Q: The target is an oxidoreductase from Alphaproteobacteria, probably involved in sulfite reduction.

Target sequence: MPLIKNGAIAEDAWQFPADDAPLPGQGPVAISLERWQREREVLQARRAPLGLLVKSDTQVEDFAADLAEFELIALDFPTFRDGRPYSAARLLRERHGYTGELRAVGDVSRDQFLFMHRCGFDAFQVSSGGALEGWLRAVSEISIWYQPTGDPRGALGTLRHRRAAAE

Starting minibinder: MSEFEILIQQLDEQFEKAMEFSEKNAGNYTEEVADEFSSLLSKYLEIDRQLWDRFPEDYAAYLNF

Predicted structure:
């Protein structure tokens, strides 16, 4: 599935092995909370980044003590009507100070992109096809406002620069 | 307050309302809760749509801080 990150399609190095599948020998893996709890020592011994795939009915408190272990937290939307992933994202960012990648997965709609970003999501796993085109259009609008060079003035600064050059 | 500033205030209030509702109900997320959250989110999205339709440059600037 395409990944939208930093205002663009991004390469996704993360693997999401099924709970009963062997872990890949190398590279970053995201696993369920249940697998983390069951296989903590083996997972901690890996020399690759760990991620957590979190179901919407999981309370943040159930994994908050382990946030430093994860470079990725992926929050699953079983439907776009489920508000719990939004709440979890906000709690992770504001109450628990999580600074890693916070990814929206599952039933992720482009109409809700800004709402998700406002909650603290910074990565979006989207479906291919028509949904991807809508997502790219929405992200393109944001990319105009987010400067790719990391300028803190962002897309607004870029827009003012272009206007001044044209005059 | 300008019309843009009024809409932004409404957007911010609606965001907080939706988030507070979802946080308070996270432990008992019934279909009735999902319906109400969906309604609150839809109201936010309508304000968002009006901001893009009517004040696209001002709204884009607002989002960049």
């Amino acid at each position: 599935m395409p990944l939208i990150k930093n205002g663009a399609i991004a390469e996704d190095a993360w693997q999401f092995p099924a709970d009963d599948a062997p872990l890949p020998g190398q590279g970053p893996v995201a696993i369920s909370l249940e697998r983390w709890q069951r296989e903590r020592e083996v997972l901690q011994a890996r020399r690759a980044p760990l991620g957590l795939l979190v179901k919407s009915d999981t309370q943040v408190e159930d994994f908050a003590a382990d946030l430093a272990e994860f470079e990725l937290i992926a929050l699953d939307f079983p439907t776009f009507r489920d508000g719990r992933p939004y709440s979890a994202a906000r709690l992770l960012r504001e109450r628990h100070g999580y600074t890693g990648e916070l990814r929206a997965v599952g039933d992720v709609s482009r109409d809700q992109f800004l709402f998700m970003h406002r909650c603290g999501f910074d990565a979006f796993q989207v479906s291919s096809g028509g949904a991807l085109e809508g997502w790219l259009r929405a992200v393109s609008e944001i990319s105009i406002w987010y400067q790719p060079t990391g300028d803190p003035r962002g897309a607004l600064g870029t827009l003012r620069h272009r206007r001044a050059a044209a005059e | 307050m300008s019309e843009f500033e009024i809409l932004i205030q409404q957007l911010d209030e609606q965001f907080e309302k939706a988030m507070e509702f979802s946080e308070k109900n996270a432990g008992n997320y019934t279909e009735e809760v999902a319906d109400e959250f969906s309604s609150l989110l839809s109201k936010y999205l309508e304000i968002d749509r009006q901001l893009w339709d009517r004040f696209p440059e001002d709204y884009a600037a607002y989002l960049n801080f």

A: Every structure and outcome here is a computed prediction, with no binding measurements behind it.

Q: What does F37→V, in the binder's second helix, do?

A: It gives a predicted loss. The phenylalanine ring rests against the target's D82, G83 and Y86, whereas valine only grazes R81 and G83. The binder shifts, and its A18 meets target F115. Valine is probably too short to fill the space the ring leaves. The starting design remains the reference, the best so far and the basis for each new variant.

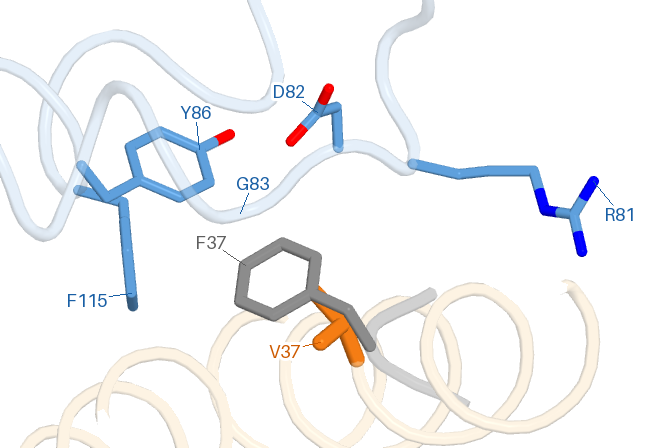
F37→V, with the old side chain in gray, the new one in orange, and target residues R81, D82, G83, Y86 and F115 in blue. Only one of the repeated predictions is pictured each time, with dashes for its possible hydrogen bonds; only those that persist from model to model count as bonds in the text.

Q: And S22→L, in the first helix?

A: That is a predicted gain. Serine hydrogen-bonds to the target's S87 and G83 backbone; leucine gives up those bonds and lies against G83 and Y86. As the pose adjusts, binder A18 and F37 reach target F115, and F37 leaves D82. Covering this partly aromatic patch with a nonpolar side chain seems worth more than serine's polar bonds. This variant becomes the reference.

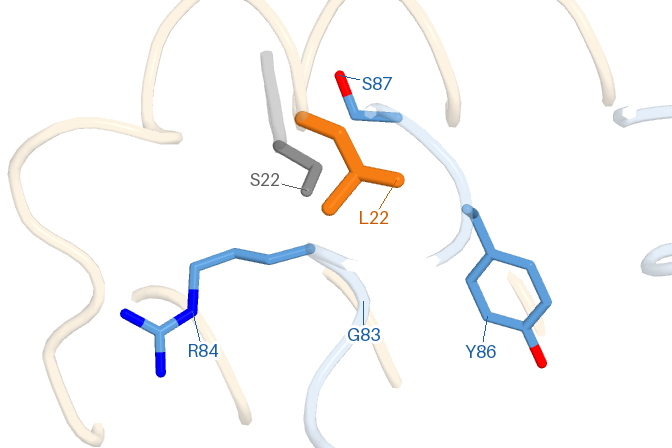
S22→L beside target G83, R84, Y86 and S87.

Q: What about D35→E in the second helix with N64→R in the third?

A: The prediction is essentially unchanged, so neither is kept. Binder D35 forms a salt bridge with target R81, which the longer glutamate fails to hold despite its identical charge. Position 64 trades faint contacts with target W145 and R162 for faint ones with E141, I144 and W145. The binder also moves, making and breaking contacts elsewhere, perhaps to equal effect.

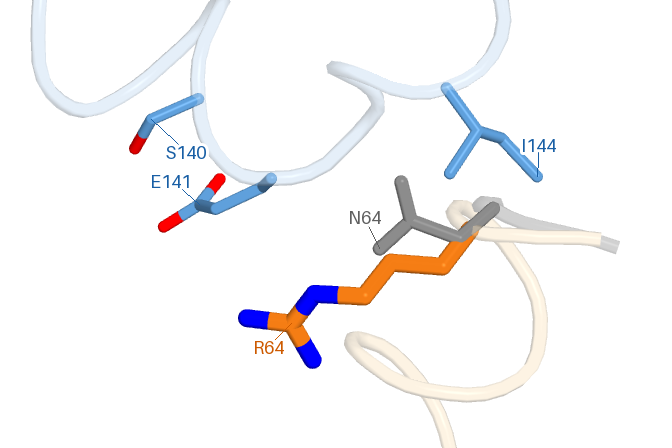
N64→R near target S140, E141 and I144, with the old binder laid onto the new pose.

Q: Suppose L22→Y is paired with Y62→W in the third helix?

A: The pair brings a predicted loss. Y22 hydrogen-bonds to the target backbone at R81 and G83, while binder Y29 loses its bonds to those same residues, and leucine's contact with target Y86 disappears. W62 reaches target L159, R160 and R163, where tyrosine had no steady partner. Y22 may be competing with Y29, though the two changes cannot be separated.

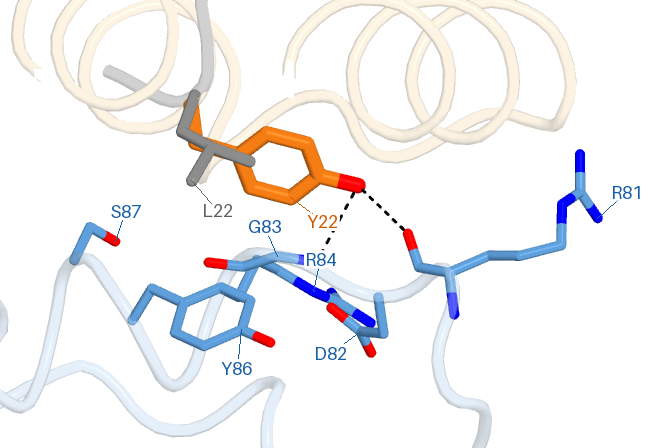
L22→Y among target R81, D82, G83, R84 and Y86.

Q: How do A18→V in the first helix and L63→Q in the third fare?

A: They come out level with the reference. Valine touches target F115 as alanine does, but binder M19 and F37 lose that ring, so the added bulk may just redistribute the packing. Position 63 skims target L114 whether it is nonpolar or polar. Neither change is carried forward.

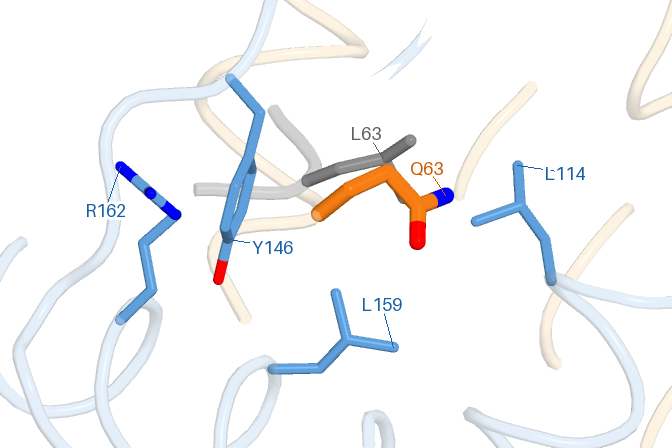
L63→Q near target L114, Y146, L159 and R162.

Q: What if L22→Y comes with L45→Y, in the second helix?

A: The predicted loss is large. Binder L45 contacts target Q112; tyrosine spreads over D111, Q112, L114 and F115 and adds hydrogen bonds to the backbone there. Meanwhile position 22 exchanges target Y86 for R84, and binder Y29 again loses its bond to the G83 backbone. Either bulky ring could be responsible, and the extra contacts do not rescue the variant.

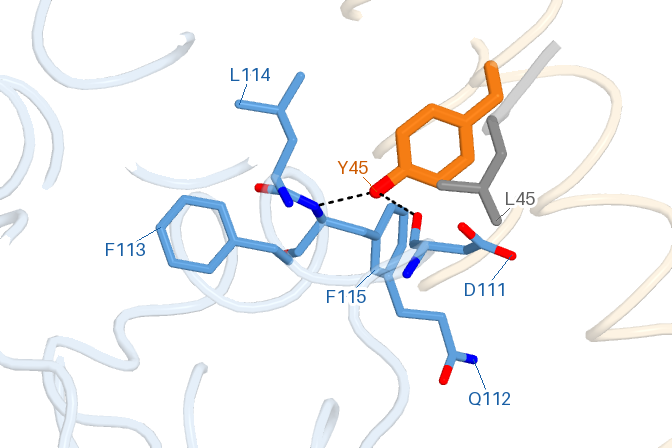
L45→Y against target D111, Q112, L114 and F115.

Q: And M19→Y in the first helix with E31→W in the second?

A: A large predicted loss follows. Flexible M19 fits among target Y86, R90, F115 and C119, while the stiffer tyrosine keeps only R90, and binder E16 loses its salt bridge to that arginine. Tryptophan removes E31's salt bridge to target R81 and finds no lasting replacement. Losing methionine's fit is a plausible cause, but this variant does not isolate it.

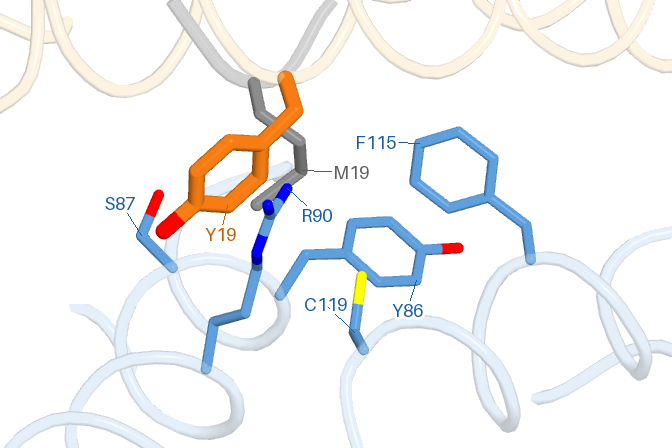
M19→Y with target Y86, S87, R90, F115 and C119.

Q: What happens with W52→M, in the second helix?

A: There is no appreciable predicted change. Tryptophan leans on target L114, and methionine on I142 instead. One hydrophobic contact apparently substitutes for another, and the reference keeps W52.

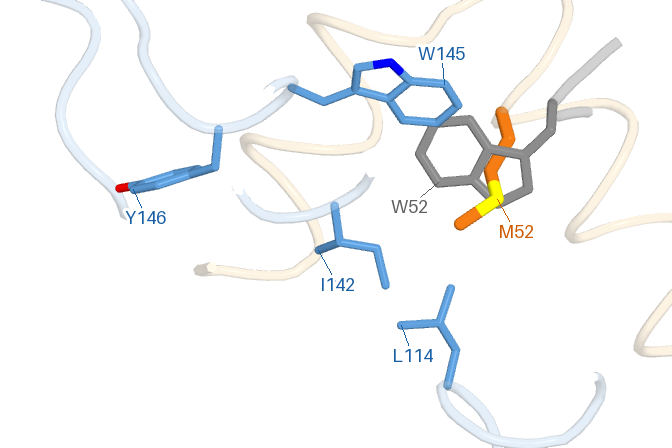
W52→M near target L114, I142, W145 and Y146.

Q: And F65→W, at the binder's C-terminus?

A: This is predicted to be neutral, so F65 stays. Phenylalanine brushes target R162 and R163, while the tryptophan residue hydrogen-bonds through its own backbone to R160. Chain ends tend to be mobile, which may limit the value of that bond.

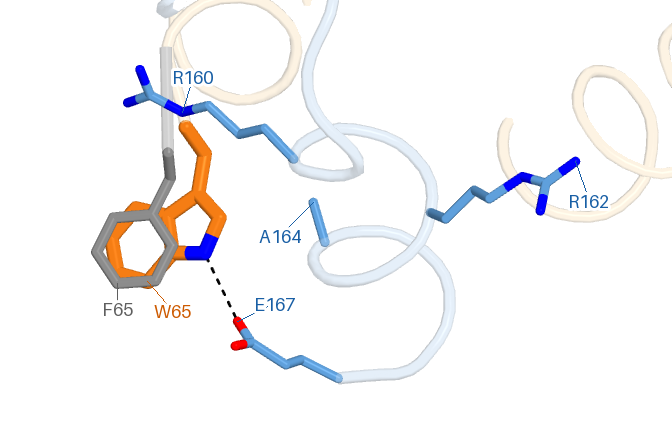
F65→W beside target R160, R162, A164 and E167.

Q: What comes of Y29→S, in the loop between the first two helices, together with F37→K?

A: It is a large predicted loss. In the reference, Y29 hydrogen-bonds to the target backbone at R81 and G83 and lies against D82 and R84, while F37 covers target G83, Y86 and F115. The variant cannot be placed reliably, so its contacts are unknown. Removing both rings and bringing a charge to a largely nonpolar patch probably undermines the interface.

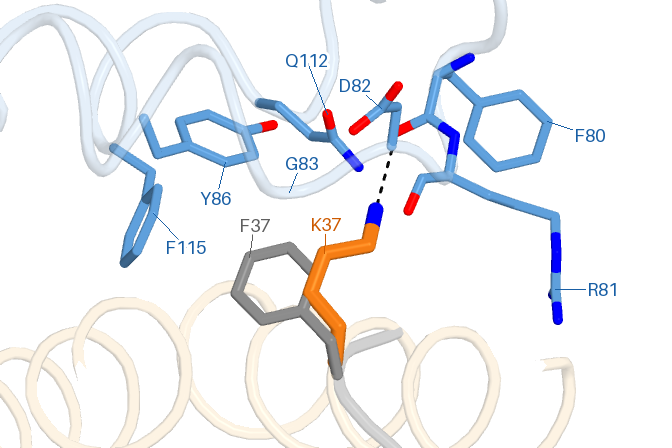
F37→K with target R81, G83, Y86, Q112 and F115.

Q: How about A60→W and N64→D, both in the third helix?

A: Neither a gain nor a loss is predicted, and the reference stands. Binder A60 touches target W145, whereas the much larger tryptophan meets I142 and Y146. Aspartate drops N64's light contacts with target W145 and R162. This helix appears tolerant of both size and charge.

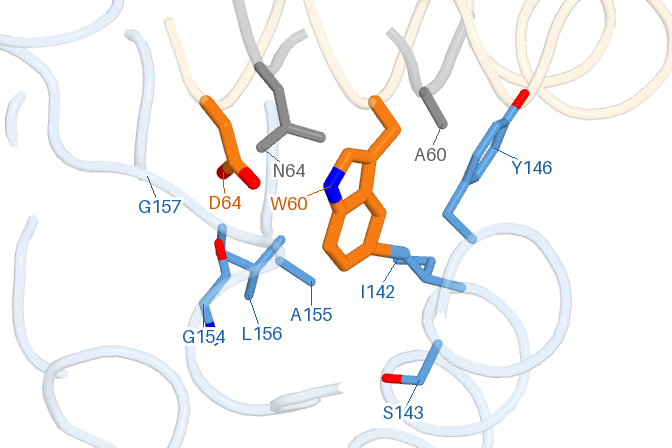
A60→W and N64→D near target I142, S143, Y146 and L156.

Q: What do E31→D and F65→V do together?

A: They leave the prediction about where it is, though the pose shifts. Aspartate, one carbon shorter than glutamate, reduces the salt bridge with target R81 to a glancing contact. Valine, like phenylalanine, sits loosely near target R162. That salt bridge seems dispensable here, but neither change is adopted.

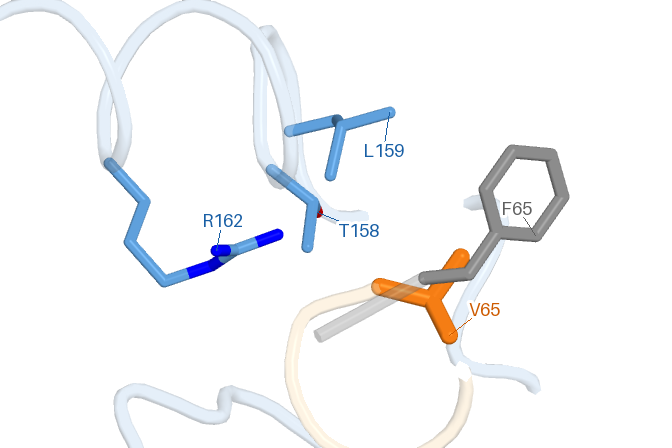
F65→V near target T158, L159 and R162, with the old binder laid onto the new pose.

Q: And Y29→R in the loop with A61→V in the third helix?

A: Together they produce a large predicted loss. Arginine forms a salt bridge with target D82, but lacks tyrosine's bonds to the R81 and G83 backbone and puts positive charge beside target R84. The binder shifts, and its L22 leaves target Y86. Position 61 goes from no steady contact to merely grazing target R153, so the loop change is the likelier cause.

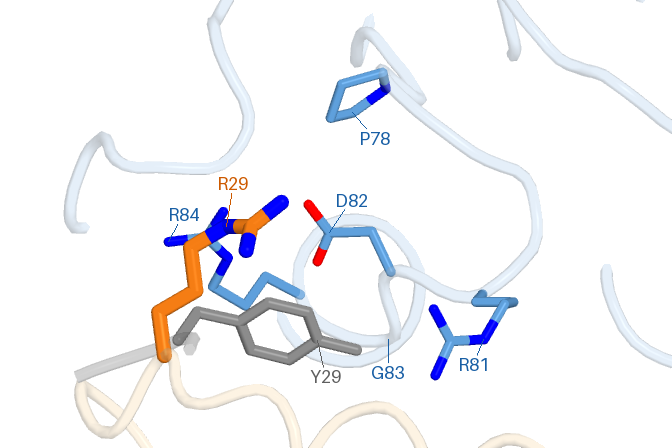
Y29→R among target R81, D82, G83 and R84.

Q: What is the effect of L11→W, in the first helix?

A: The predicted result is a tie, so L11 remains. Leucine hardly reaches target R118, while tryptophan settles against it. Aromatic rings often pair well with arginine, and the contacts do not explain why this one adds nothing evident.

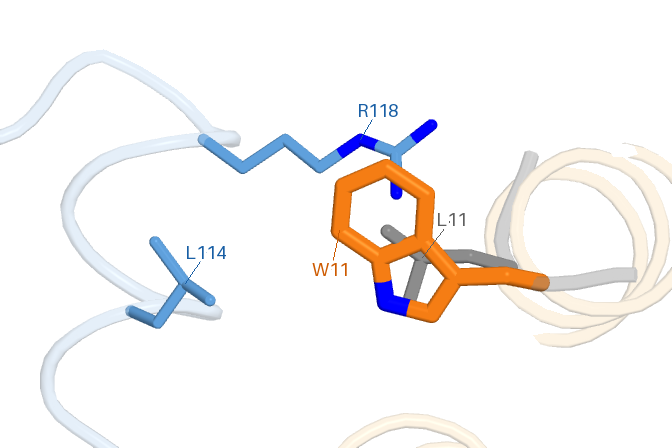
L11→W beside target L114 and R118.

Q: And Y62→N, in the third helix?

A: It makes no real difference to the prediction and is set aside. Neither side chain holds a steady contact with the target, which probably explains why a small amide can replace the ring.

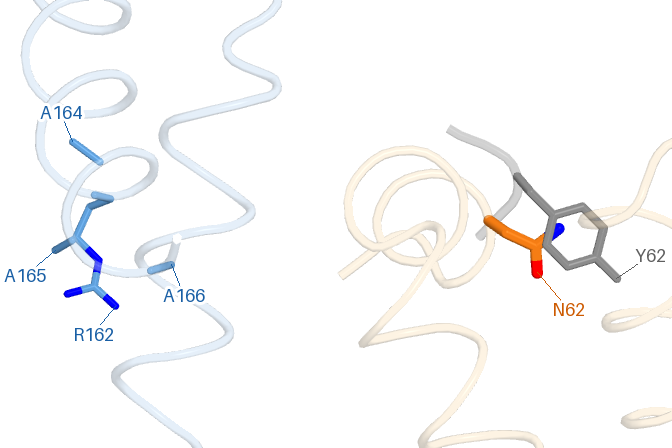
Y62→N near target R162, A164, A165 and A166.

Q: What about D12→L, in the first helix?

A: The prediction holds steady, and D12 is retained. Aspartate's salt bridge with target R118 gives way to a slight touch from leucine. Charge pairs must compete with water, so this one may contribute little overall.

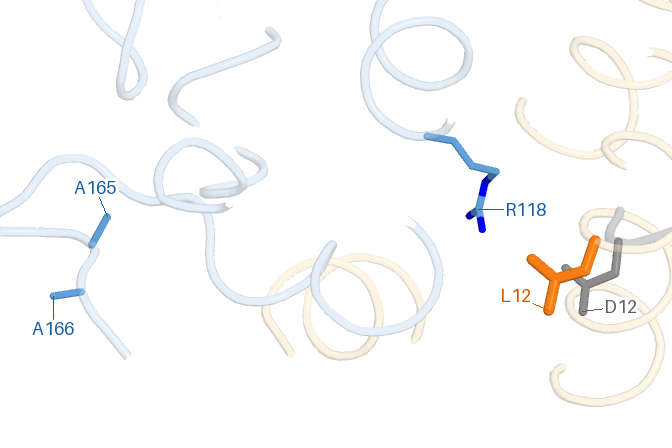
D12→L with target R118, A165 and A166.

Q: How do L41→F and Y44→F, both in the second helix, turn out?

A: They yield a predicted gain, and both enter the reference. F41 keeps leucine's partners, target Q112 and F115, but offers a broader, aromatic face. Y44 contacts target F115; without the hydroxyl, F44 also meets L114 and R118. Elsewhere, binder L45, W52 and L63 pick up target D111, E141 and I142, respectively. Closer nonpolar packing around F115 is a reasonable explanation, though neither change can be credited alone.

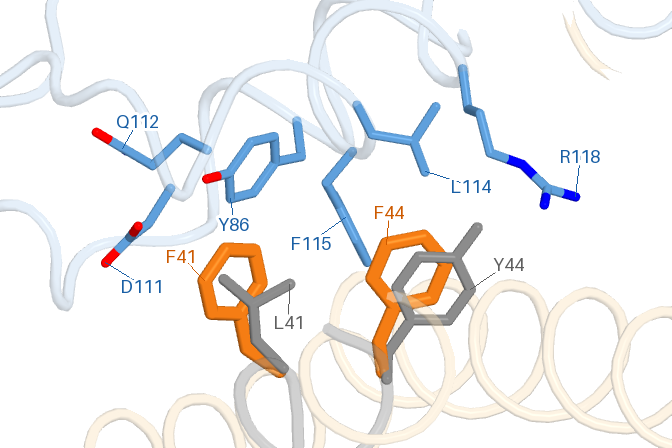
L41→F and Y44→F with target Q112, L114, F115 and R118.

Q: Which design is best overall?

A: The one carrying S22→L, L41→F and Y44→F. It shows a large predicted gain over the start, and its interface is modelled with confidence.

Its sequence: MSEFEILIQQLDEQFEKAMEFLEKNAGNYTEEVADEFSSLFSKFLEIDRQLWDRFPEDYAAYLNF

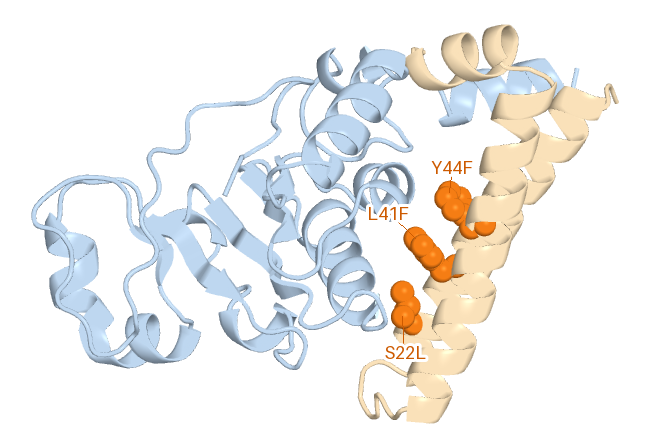
The whole final complex, with the target in pale blue, the binder in pale orange and the side chains changed from the start as orange spheres.

Q: What does this target want from a binder?

A: The predictions favor a nonpolar surface over the target's G83, Y86 and F115. On the binder, that means leucine at 22, flexible methionine at 19, and phenylalanines at 37, 41 and 44, joined by F15, which no variant tests. They also favor tyrosine at 29, whose ring and hydroxyl suit the target's R81 to R84 stretch. Every variant seen to lose its hydrogen bond to the G83 backbone fares worse, although each carries two changes.

Acidic binder residues at 12, 16, 31 and 35 pair with target arginines, but the bridges from 12, 31 and 35 each appear expendable. Changes at 11 and 52, or confined to the third helix and C-terminus, make little predicted difference.

The predictions argue against shrinking binder F37 to valine. With less certainty, since these come from paired changes, they also disfavor lysine at 37, serine or arginine at 29, and tyrosine at 19, 22 or 45. Added contacts alone do not secure a predicted gain; the favored changes extend the central nonpolar packing while leaving Y29 anchored.